# Mutating a minibinder against the phosphatase ibp1

The starting design is a 68-residue helical minibinder that lays its second and fourth helices against a mostly helical patch of the dual specificity phosphatase ibp1 from Schizosaccharomyces. All structures and binding outcomes here are predictions from modelled interfaces, not measurements.

Target sequence: MSTLSYVSPDALKGWLMESPNEISIIDVRDYDYEGERIPGSVRIPSDTFLASVDQHVDDLMKKRSLIVHCTYSQVRGPKAARVLSEILRNRITESKEKLSLSQKEKLFQNLPTVYILHGGFSAWKRRYGGQQGLIEYD

Starting binder: MTLIEEVLELAKQIDAEGRRVILMYDEDSDDPEGNITPAMLEKKTDEQLEASIVFAQNSIARKKALAQ

The two are predicted to dock like this:
């Protein structure tokens, strides 16, 4: 229930190349963001996450998979992924209060799977930093 | 009104799951009803309390939009 899956940089790169419209990458770096990011990632800094994420939820709910990361994916990334998973479920309970438990479970099953990028941006950059098109710059 | 008082007041107006999201921001809660006490909120920074206020306000606004 509270355990979220990790995805490797190689798996994420595969999804990004093959199905970019089915995923969203959420970068929660705050003080340590240095203007480099995974292509197409949405930046929602962890220090203001709960205030900022709400404007993204409707778009994020349409995805198949959400991949959350910070620099190393050891503290901020896993915490944000857990909170995001609960926010998605809350959106259903908030708007669908009168549905039966069975009906709600079907909606929950259609929510995106929330993953944590194993090793965070540090691992991504170590693996792909020398390859064209796999790091975006501000 | 203090930030803690504002969170407590807004929390009365949102679902138990939404109250649990507020508590999860820095700590887990086992309470299925999501009861929030002042003591729990005293552990939070002003930034965390302000983020909780924004979250709750948005939840209330969505519920009002769904009501006739």

From helix 2, the binder's V21, M24 and Y25 rest on a hydrophobic surface that includes the target's L50, V83 and I87, while the binder's E17 lies near the target's E86 and N90. From helix 4, the binder's F55 also meets target L50, and its N58, S59 and R62 make polar contacts with target D54 or E94. Each design is made from, and compared with, the best one so far, called the parent sequence.

## Helix 2 near the target's N90

What happens to binding when the binder carries E to P at position 17?

Binding is predicted to improve. The glutamate packs against target N90 but sits close to the like charge of target E86. Proline removes that charge, and the backbone at this position now hydrogen bonds to N90. Binder Y25, A51 and F55 also gain packing on target F49, T48 and I87, respectively. Relief of repulsion may let the binder settle more closely. This design becomes the parent sequence.

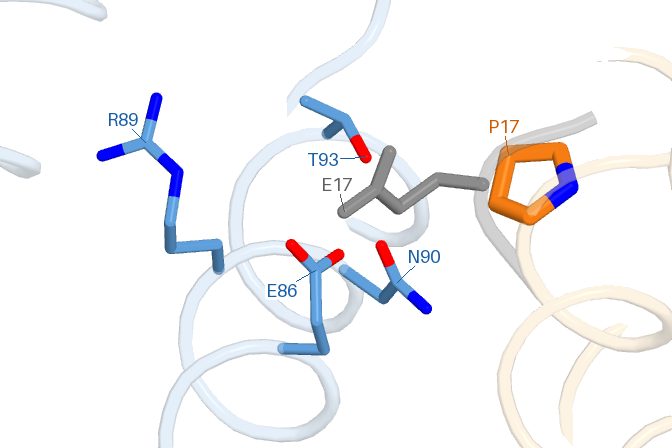
E to P at position 17 near target E86, R89, N90 and T93, with the old side chain gray, the new one orange and target residues blue. Throughout, dashed lines are the polar contacts of just the one model drawn; a bond that most other predictions lack is treated as absent in the text.

## The hydrophobic patch and its borders

How do I to L at position 22, S to R at 29, F to S at 55 and N to A at 58 together affect binding strength?

Predicted binding strength decreases, so the parent sequence stays. The binder's new R29 forms a salt bridge with target E86, and position 22 only grazes target L50 either way. On helix 4, serine keeps the phenylalanine's contact with L50 but loses target I87, and alanine gives up the asparagine's hydrogen bond to target D54. Binder M24 shifts its packing too. The losses plausibly outweigh the new bridge, though no single mutation can be blamed.

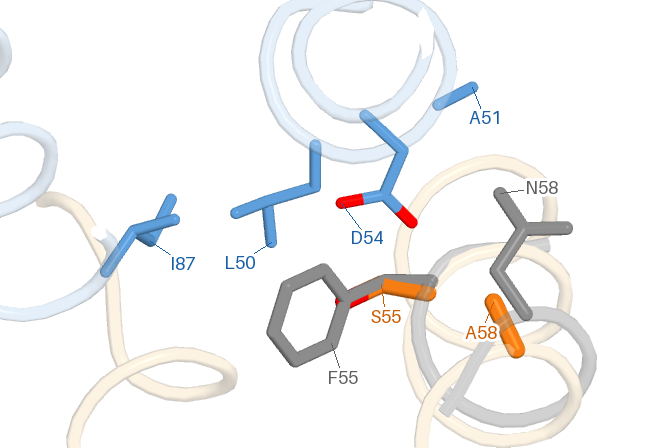
F to S at position 55 and N to A at 58, with target L50, A51, D54 and I87.

Does F to L at position 55 weaken the interaction?

Yes, it is predicted to weaken it greatly, and the mutation is dropped. The phenylalanine spans target L50 and I87, and with leucine the binder has no reliable modelled placement. Hydrophobicity alone seems insufficient here, and the ring's shape may matter. The contacts do not explain why the serine-containing design fares less badly.

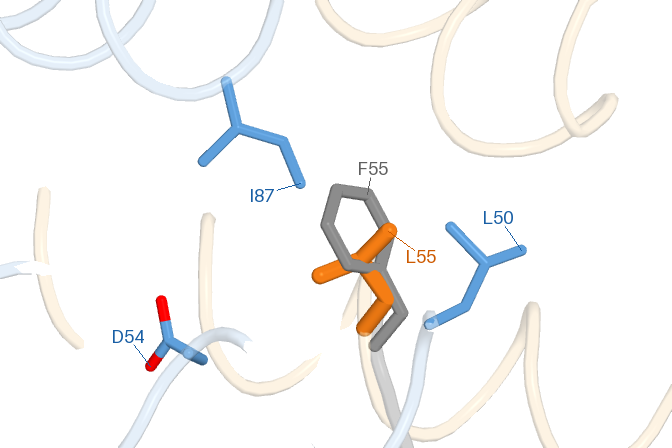
F to L at position 55, with target L50, D54 and I87.

## The end of helix 4

Is L to I at position 66 a neutral change for binding?

Yes, it is predicted to be about neutral. Leucine lies against target E94 and S95, whereas its isomer touches only E94. The S95 contact at this edge of the site appears to count for little. The parent sequence keeps leucine.

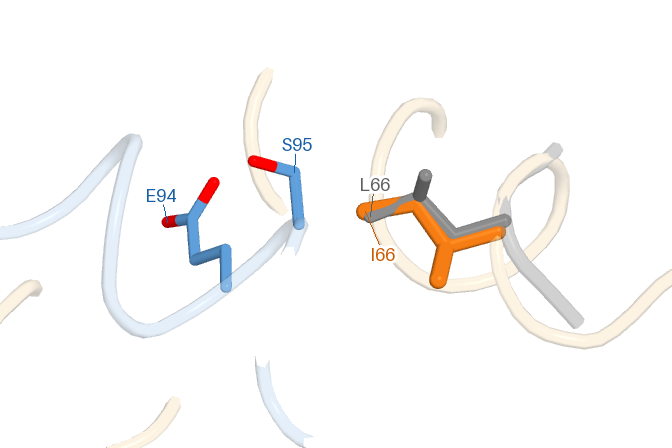
L to I at position 66, with target E94 and S95.

## Across both helices

Is the combination of Y to E at position 25, F to V at 55, N to H at 58 and L to I at 66 favourable or unfavourable?

It is predicted to be strongly unfavourable and is discarded, with no dependable bound structure to inspect. In the parent sequence, Y25 packs on target S46, F49, L50 and V83 and makes hydrogen bonds involving S46 and K79. Glutamate would bring a charge into these largely nonpolar surroundings. The design also removes the ring at 55 and the asparagine that bonds to target D54, so the damage cannot be assigned to one mutation.

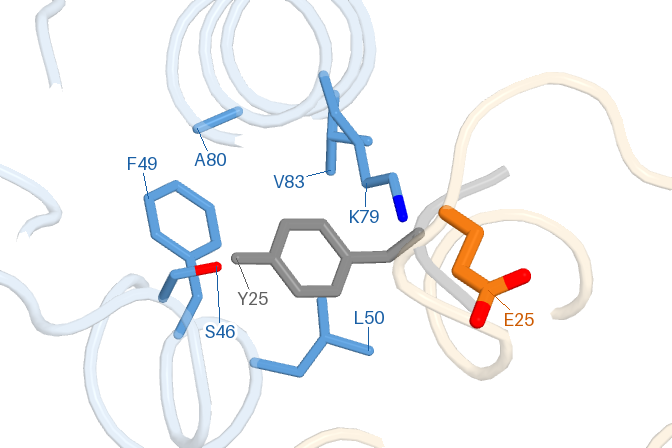
Y to E at position 25, laid onto the parent's pose, with target S46, F49, L50, K79, A80 and V83.

## The target's D54 and E94

What, follows for binding from R to Q at position 62?

Decline, and the predicted decline is large. Arginine forms salt bridges with target D54 and E94 while packing against target R91, despite their shared charge. The shorter, neutral glutamine loses the bridges and only brushes R91. Binder N58 also loses its hydrogen bond to D54, and binder L66 comes away from target E94 and S95. The arginine seems to secure this whole stretch of helix, and it stays.

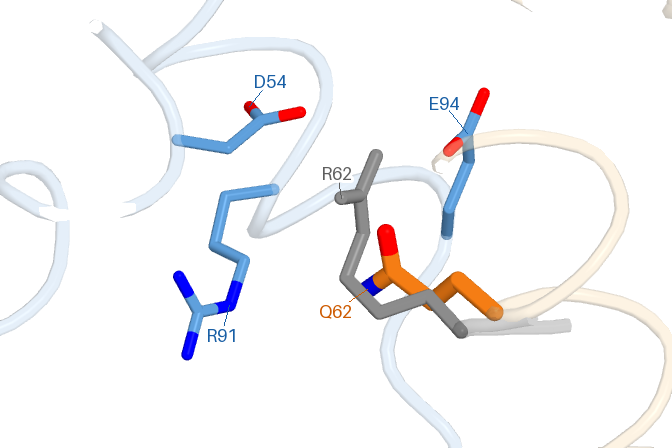
R to Q at position 62, with target D54, R91 and E94.

## Helices 1 and 2

What happens to binding with E to A at position 9, G to N at 18, R to Q at 20 and M to R at 24?

The prediction is that binding improves. Positions 9 and 20 have no lasting target contact before or after. Glycine 18 hardly reaches target N90, but asparagine hydrogen bonds to both N90 and target E94. Methionine 24 packs on target R82, V83 and E86, while arginine concentrates on E86 and adds a salt bridge to it. The new polar contacts are the likely source of the gain, though this design cannot separate them. All four mutations enter the parent sequence.

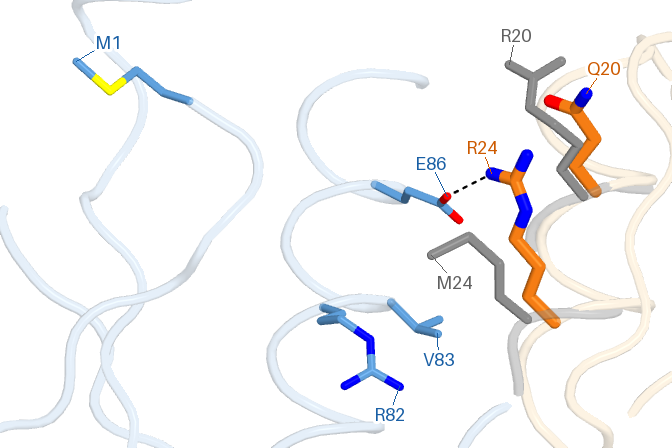
M to R at position 24 and R to Q at 20, with target M1, R82, V83 and E86.

## Around the target's L50 and A51

What is the impact of V to I at position 54 on binding strength?

Computed binding strength is essentially unaffected. Both side chains rest on target A51, so the extra carbon finds no new partner. Elsewhere, binder P17 gains packing on target N90 and binder Y25 loses it on target A80. Valine stays.

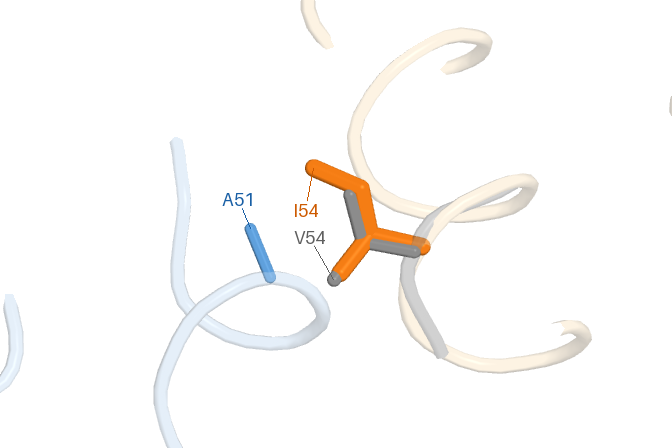
V to I at position 54, with target A51.

Does D to E at position 26 weaken the interaction?

Yes, the modelled interaction is weaker, and the mutation is not kept. The aspartate, in the loop after helix 2, has only a glancing contact with target K79. The longer glutamate packs on target L50 instead. A carboxylate may be unwelcome beside that hydrophobic residue, but the contacts alone do not settle the cause.

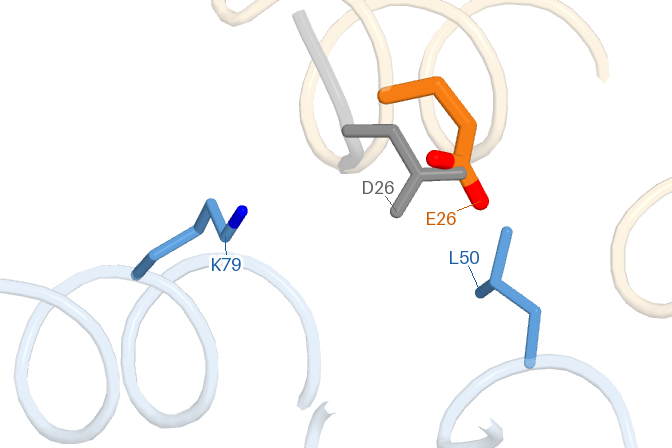
D to E at position 26, with target L50 and K79.

Is F to A at position 55 neutral as far as binding goes?

No, it is predicted to be highly detrimental. In this parent sequence the ring lies against target L50, D54 and I87. A methyl group cannot cover that surface, and the model finds no convincing way to seat the binder. As with leucine, the result suggests a particular fit for phenylalanine, which is retained.

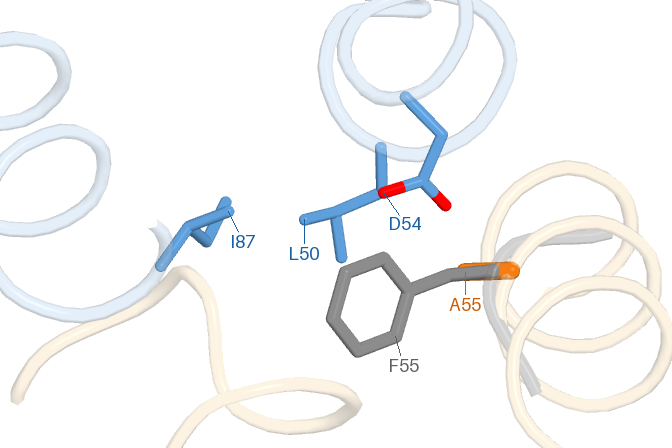
F to A at position 55, laid onto the parent's pose, with target L50, D54 and I87.

## The target's D47 and T48 loop

Is E to W at position 47 favourable or unfavourable for binding?

Neither; it looks neutral in the prediction. The binder's glutamate packs on target T48 and sits near the like charge of target D47. Tryptophan removes the repulsion but loses the packing and only skims D47. These effects may cancel, or both may be small. The parent sequence is unchanged.

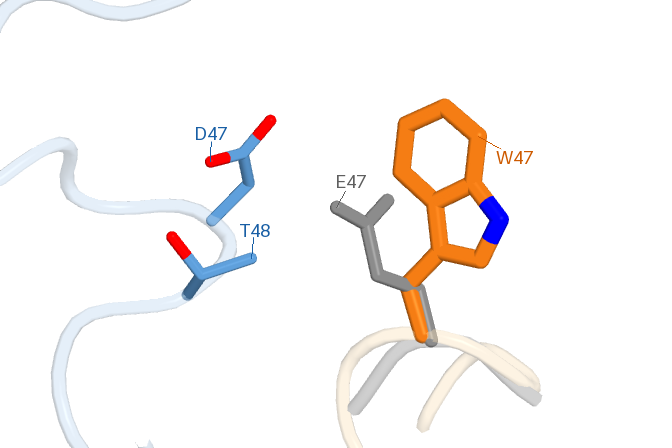
E to W at position 47, with target D47 and T48.

## The target's N90, E94 and E86

Which word describes the combined effect of P to H at position 17, N to E at 18, V to I at 54 and L to A at 66?

Decline, predicted to be steep, so none is kept. Histidine preserves the backbone hydrogen bond to target N90, packs against it and adds a bond to target E94. Glutamate 18 still bonds to N90, but trades its bond to E94 for like-charge proximity. Isoleucine 54, neutral alone, still rests on target A51, while alanine 66 loses target S95. Repulsion from E94 is a reasonable suspect, although it is not tested separately.

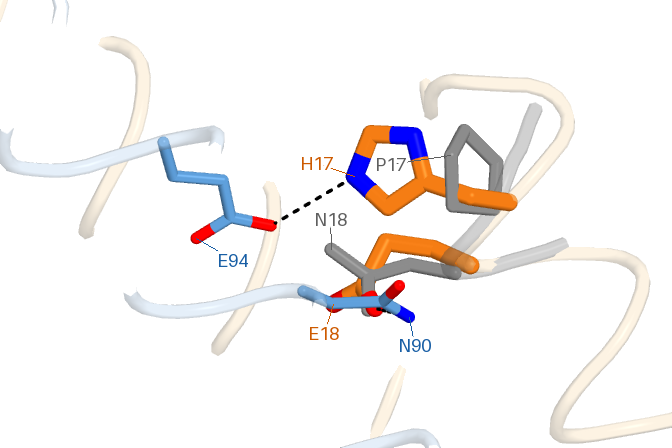
N to E at position 18 and P to H at 17, with target N90 and E94.

What happens to binding when the binder carries R to L at position 24?

Binding probably deteriorates, according to the model. Leucine packs on target R82 and E86, much as the original methionine does, but cannot form arginine's salt bridge with E86. Binder Y25 also loses contact with target A80. This single mutation suggests that a positive charge serves better here than hydrophobic packing alone, and arginine stays.

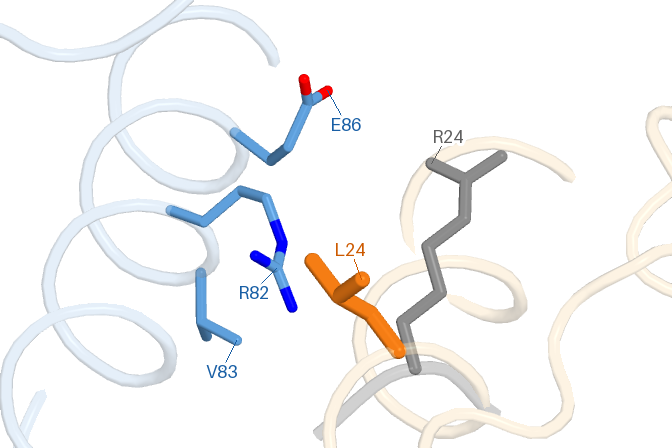
R to L at position 24, with target R82, V83 and E86.

## Helix 4 from position 47 to 55

How does E to R at position 47 affect binding strength?

Predicted strength stays about level, and the mutation is not adopted. Arginine keeps the packing on target T48, adds packing on target D47 and turns the repulsion from D47 into a salt bridge. With acidic, aromatic and basic residues all faring alike, this position seems to contribute little, perhaps because water screens charges at the rim.

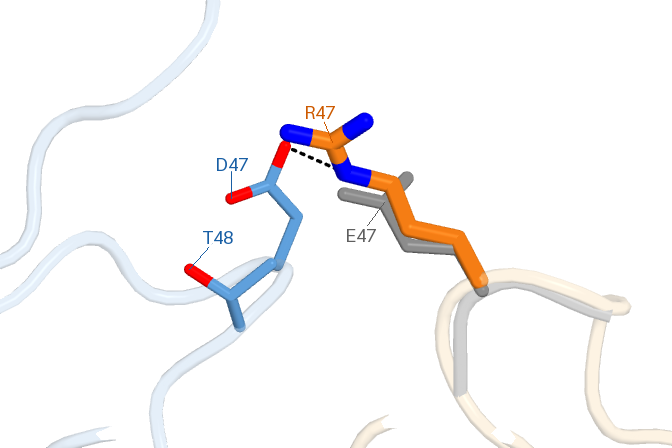
E to R at position 47, with target D47 and T48.

Do A to R at position 51, S to E at 52, V to Q at 54 and F to D at 55 weaken the interaction?

Yes, the predicted weakening is severe, leaving no trustworthy pose, and the parent sequence stands. Binder A51 fits against target L50 and A51, binder S52 grazes L50, and binder V54 and F55 supply further nonpolar packing. The mutations make this face polar and charged, including an aspartate where the ring meets target D54. Crowding, repulsion and lost packing could all contribute.

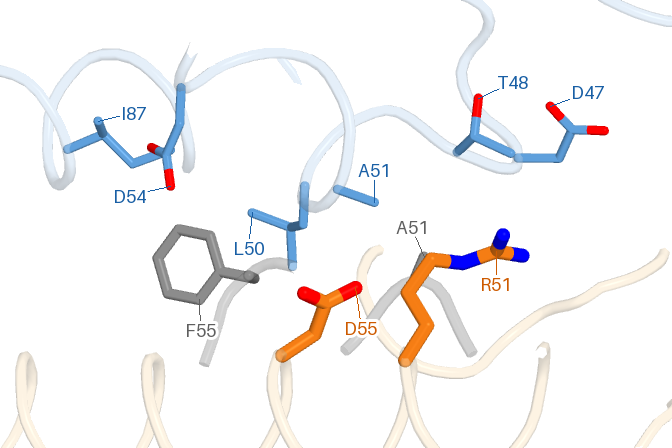
A to R at position 51 and F to D at 55, with target D47, T48, L50, A51, D54 and I87.

Is V to T at position 54 a neutral change?

Yes, it is expected to be neutral. Threonine has nearly valine's shape and packs on target A51 in its place, with no evident cost for the hydroxyl. Together with isoleucine, it suggests that any of these branched side chains will serve. The parent sequence keeps valine.

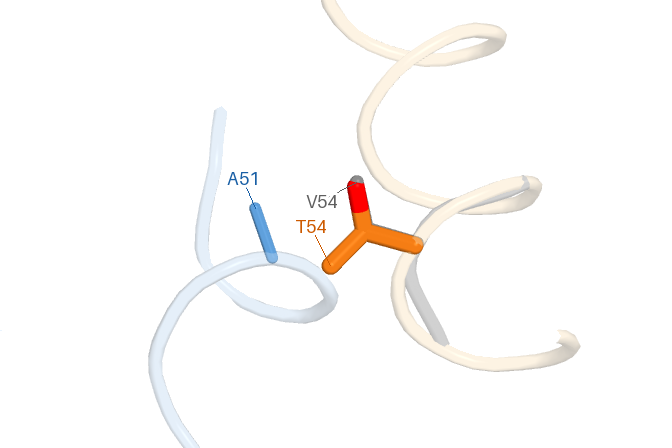
V to T at position 54, with target A51.

## Helix 2, its loop and position 62

Is the combination of V to L at position 21, R to N at 24, D to N at 26 and R to D at 62 favourable or unfavourable?

It is strongly unfavourable in the prediction, and the binder's placement becomes uncertain. In the parent sequence, V21 packs on target I87, D26 lightly touches target K79, and the two arginines bridge to target E86, D54 and E94. Both arginines are removed, and an aspartate at 62 would face acidic partners. That fits the earlier single mutations at 24 and 62, but leaves the effects at 21 and 26 unknown. The design is set aside.

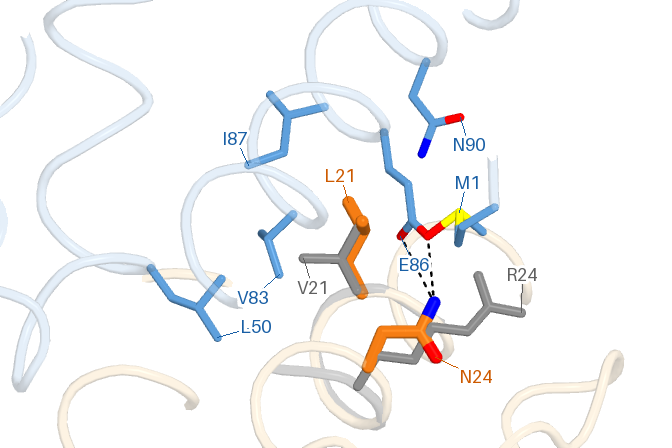
V to L at position 21 and R to N at 24, with target M1, L50, V83, E86, I87 and N90.

## The whole interface

The best design carries E to P at position 17 together with E to A at 9, G to N at 18, R to Q at 20 and M to R at 24. Its interface is modelled with confidence, and it is predicted to bind far better than the starting design.

Final binder: MTLIEEVLALAKQIDAPNRQVILRYDEDSDDPEGNITPAMLEKKTDEQLEASIVFAQNSIARKKALAQ

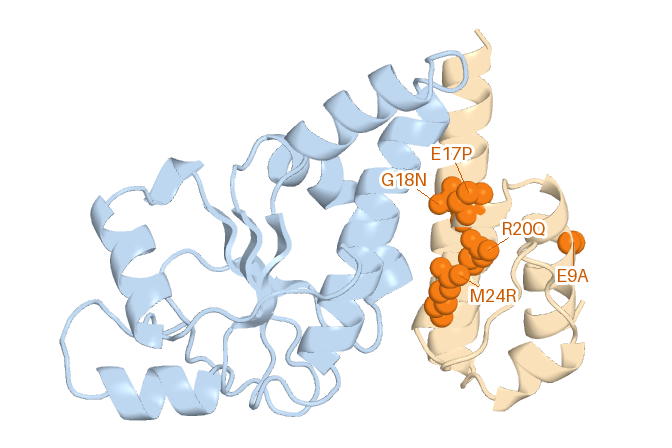
The whole final complex, with the target pale blue, the binder pale orange and the side chains that differ from the start as orange spheres.

Against this target, the predictions favor aromatic packing flanked by positive charges. Binder F55 covers target L50 and I87, and neither leucine nor alanine replaces it. Binder Y25 packs among target F49, L50, K79, A80 and V83 and hydrogen bonds to S46, though it is never mutated alone. Arginine is favored at binder position 62, between target D54 and E94, and at 24, beside target E86. Proline is preferred to glutamate at 17. Asparagines at 18 and 58 supply hydrogen bonds, with their individual worth less certain.

Binder positions 47 and 54 tolerate the single mutations tried, and 66 accepts isoleucine. The predictions argue against removing the ring at 55 or either interface arginine, and against lengthening the aspartate at 26. Less directly, they discourage charged residues on the hydrophobic patch and acidic ones facing the target's D54, E86 or E94.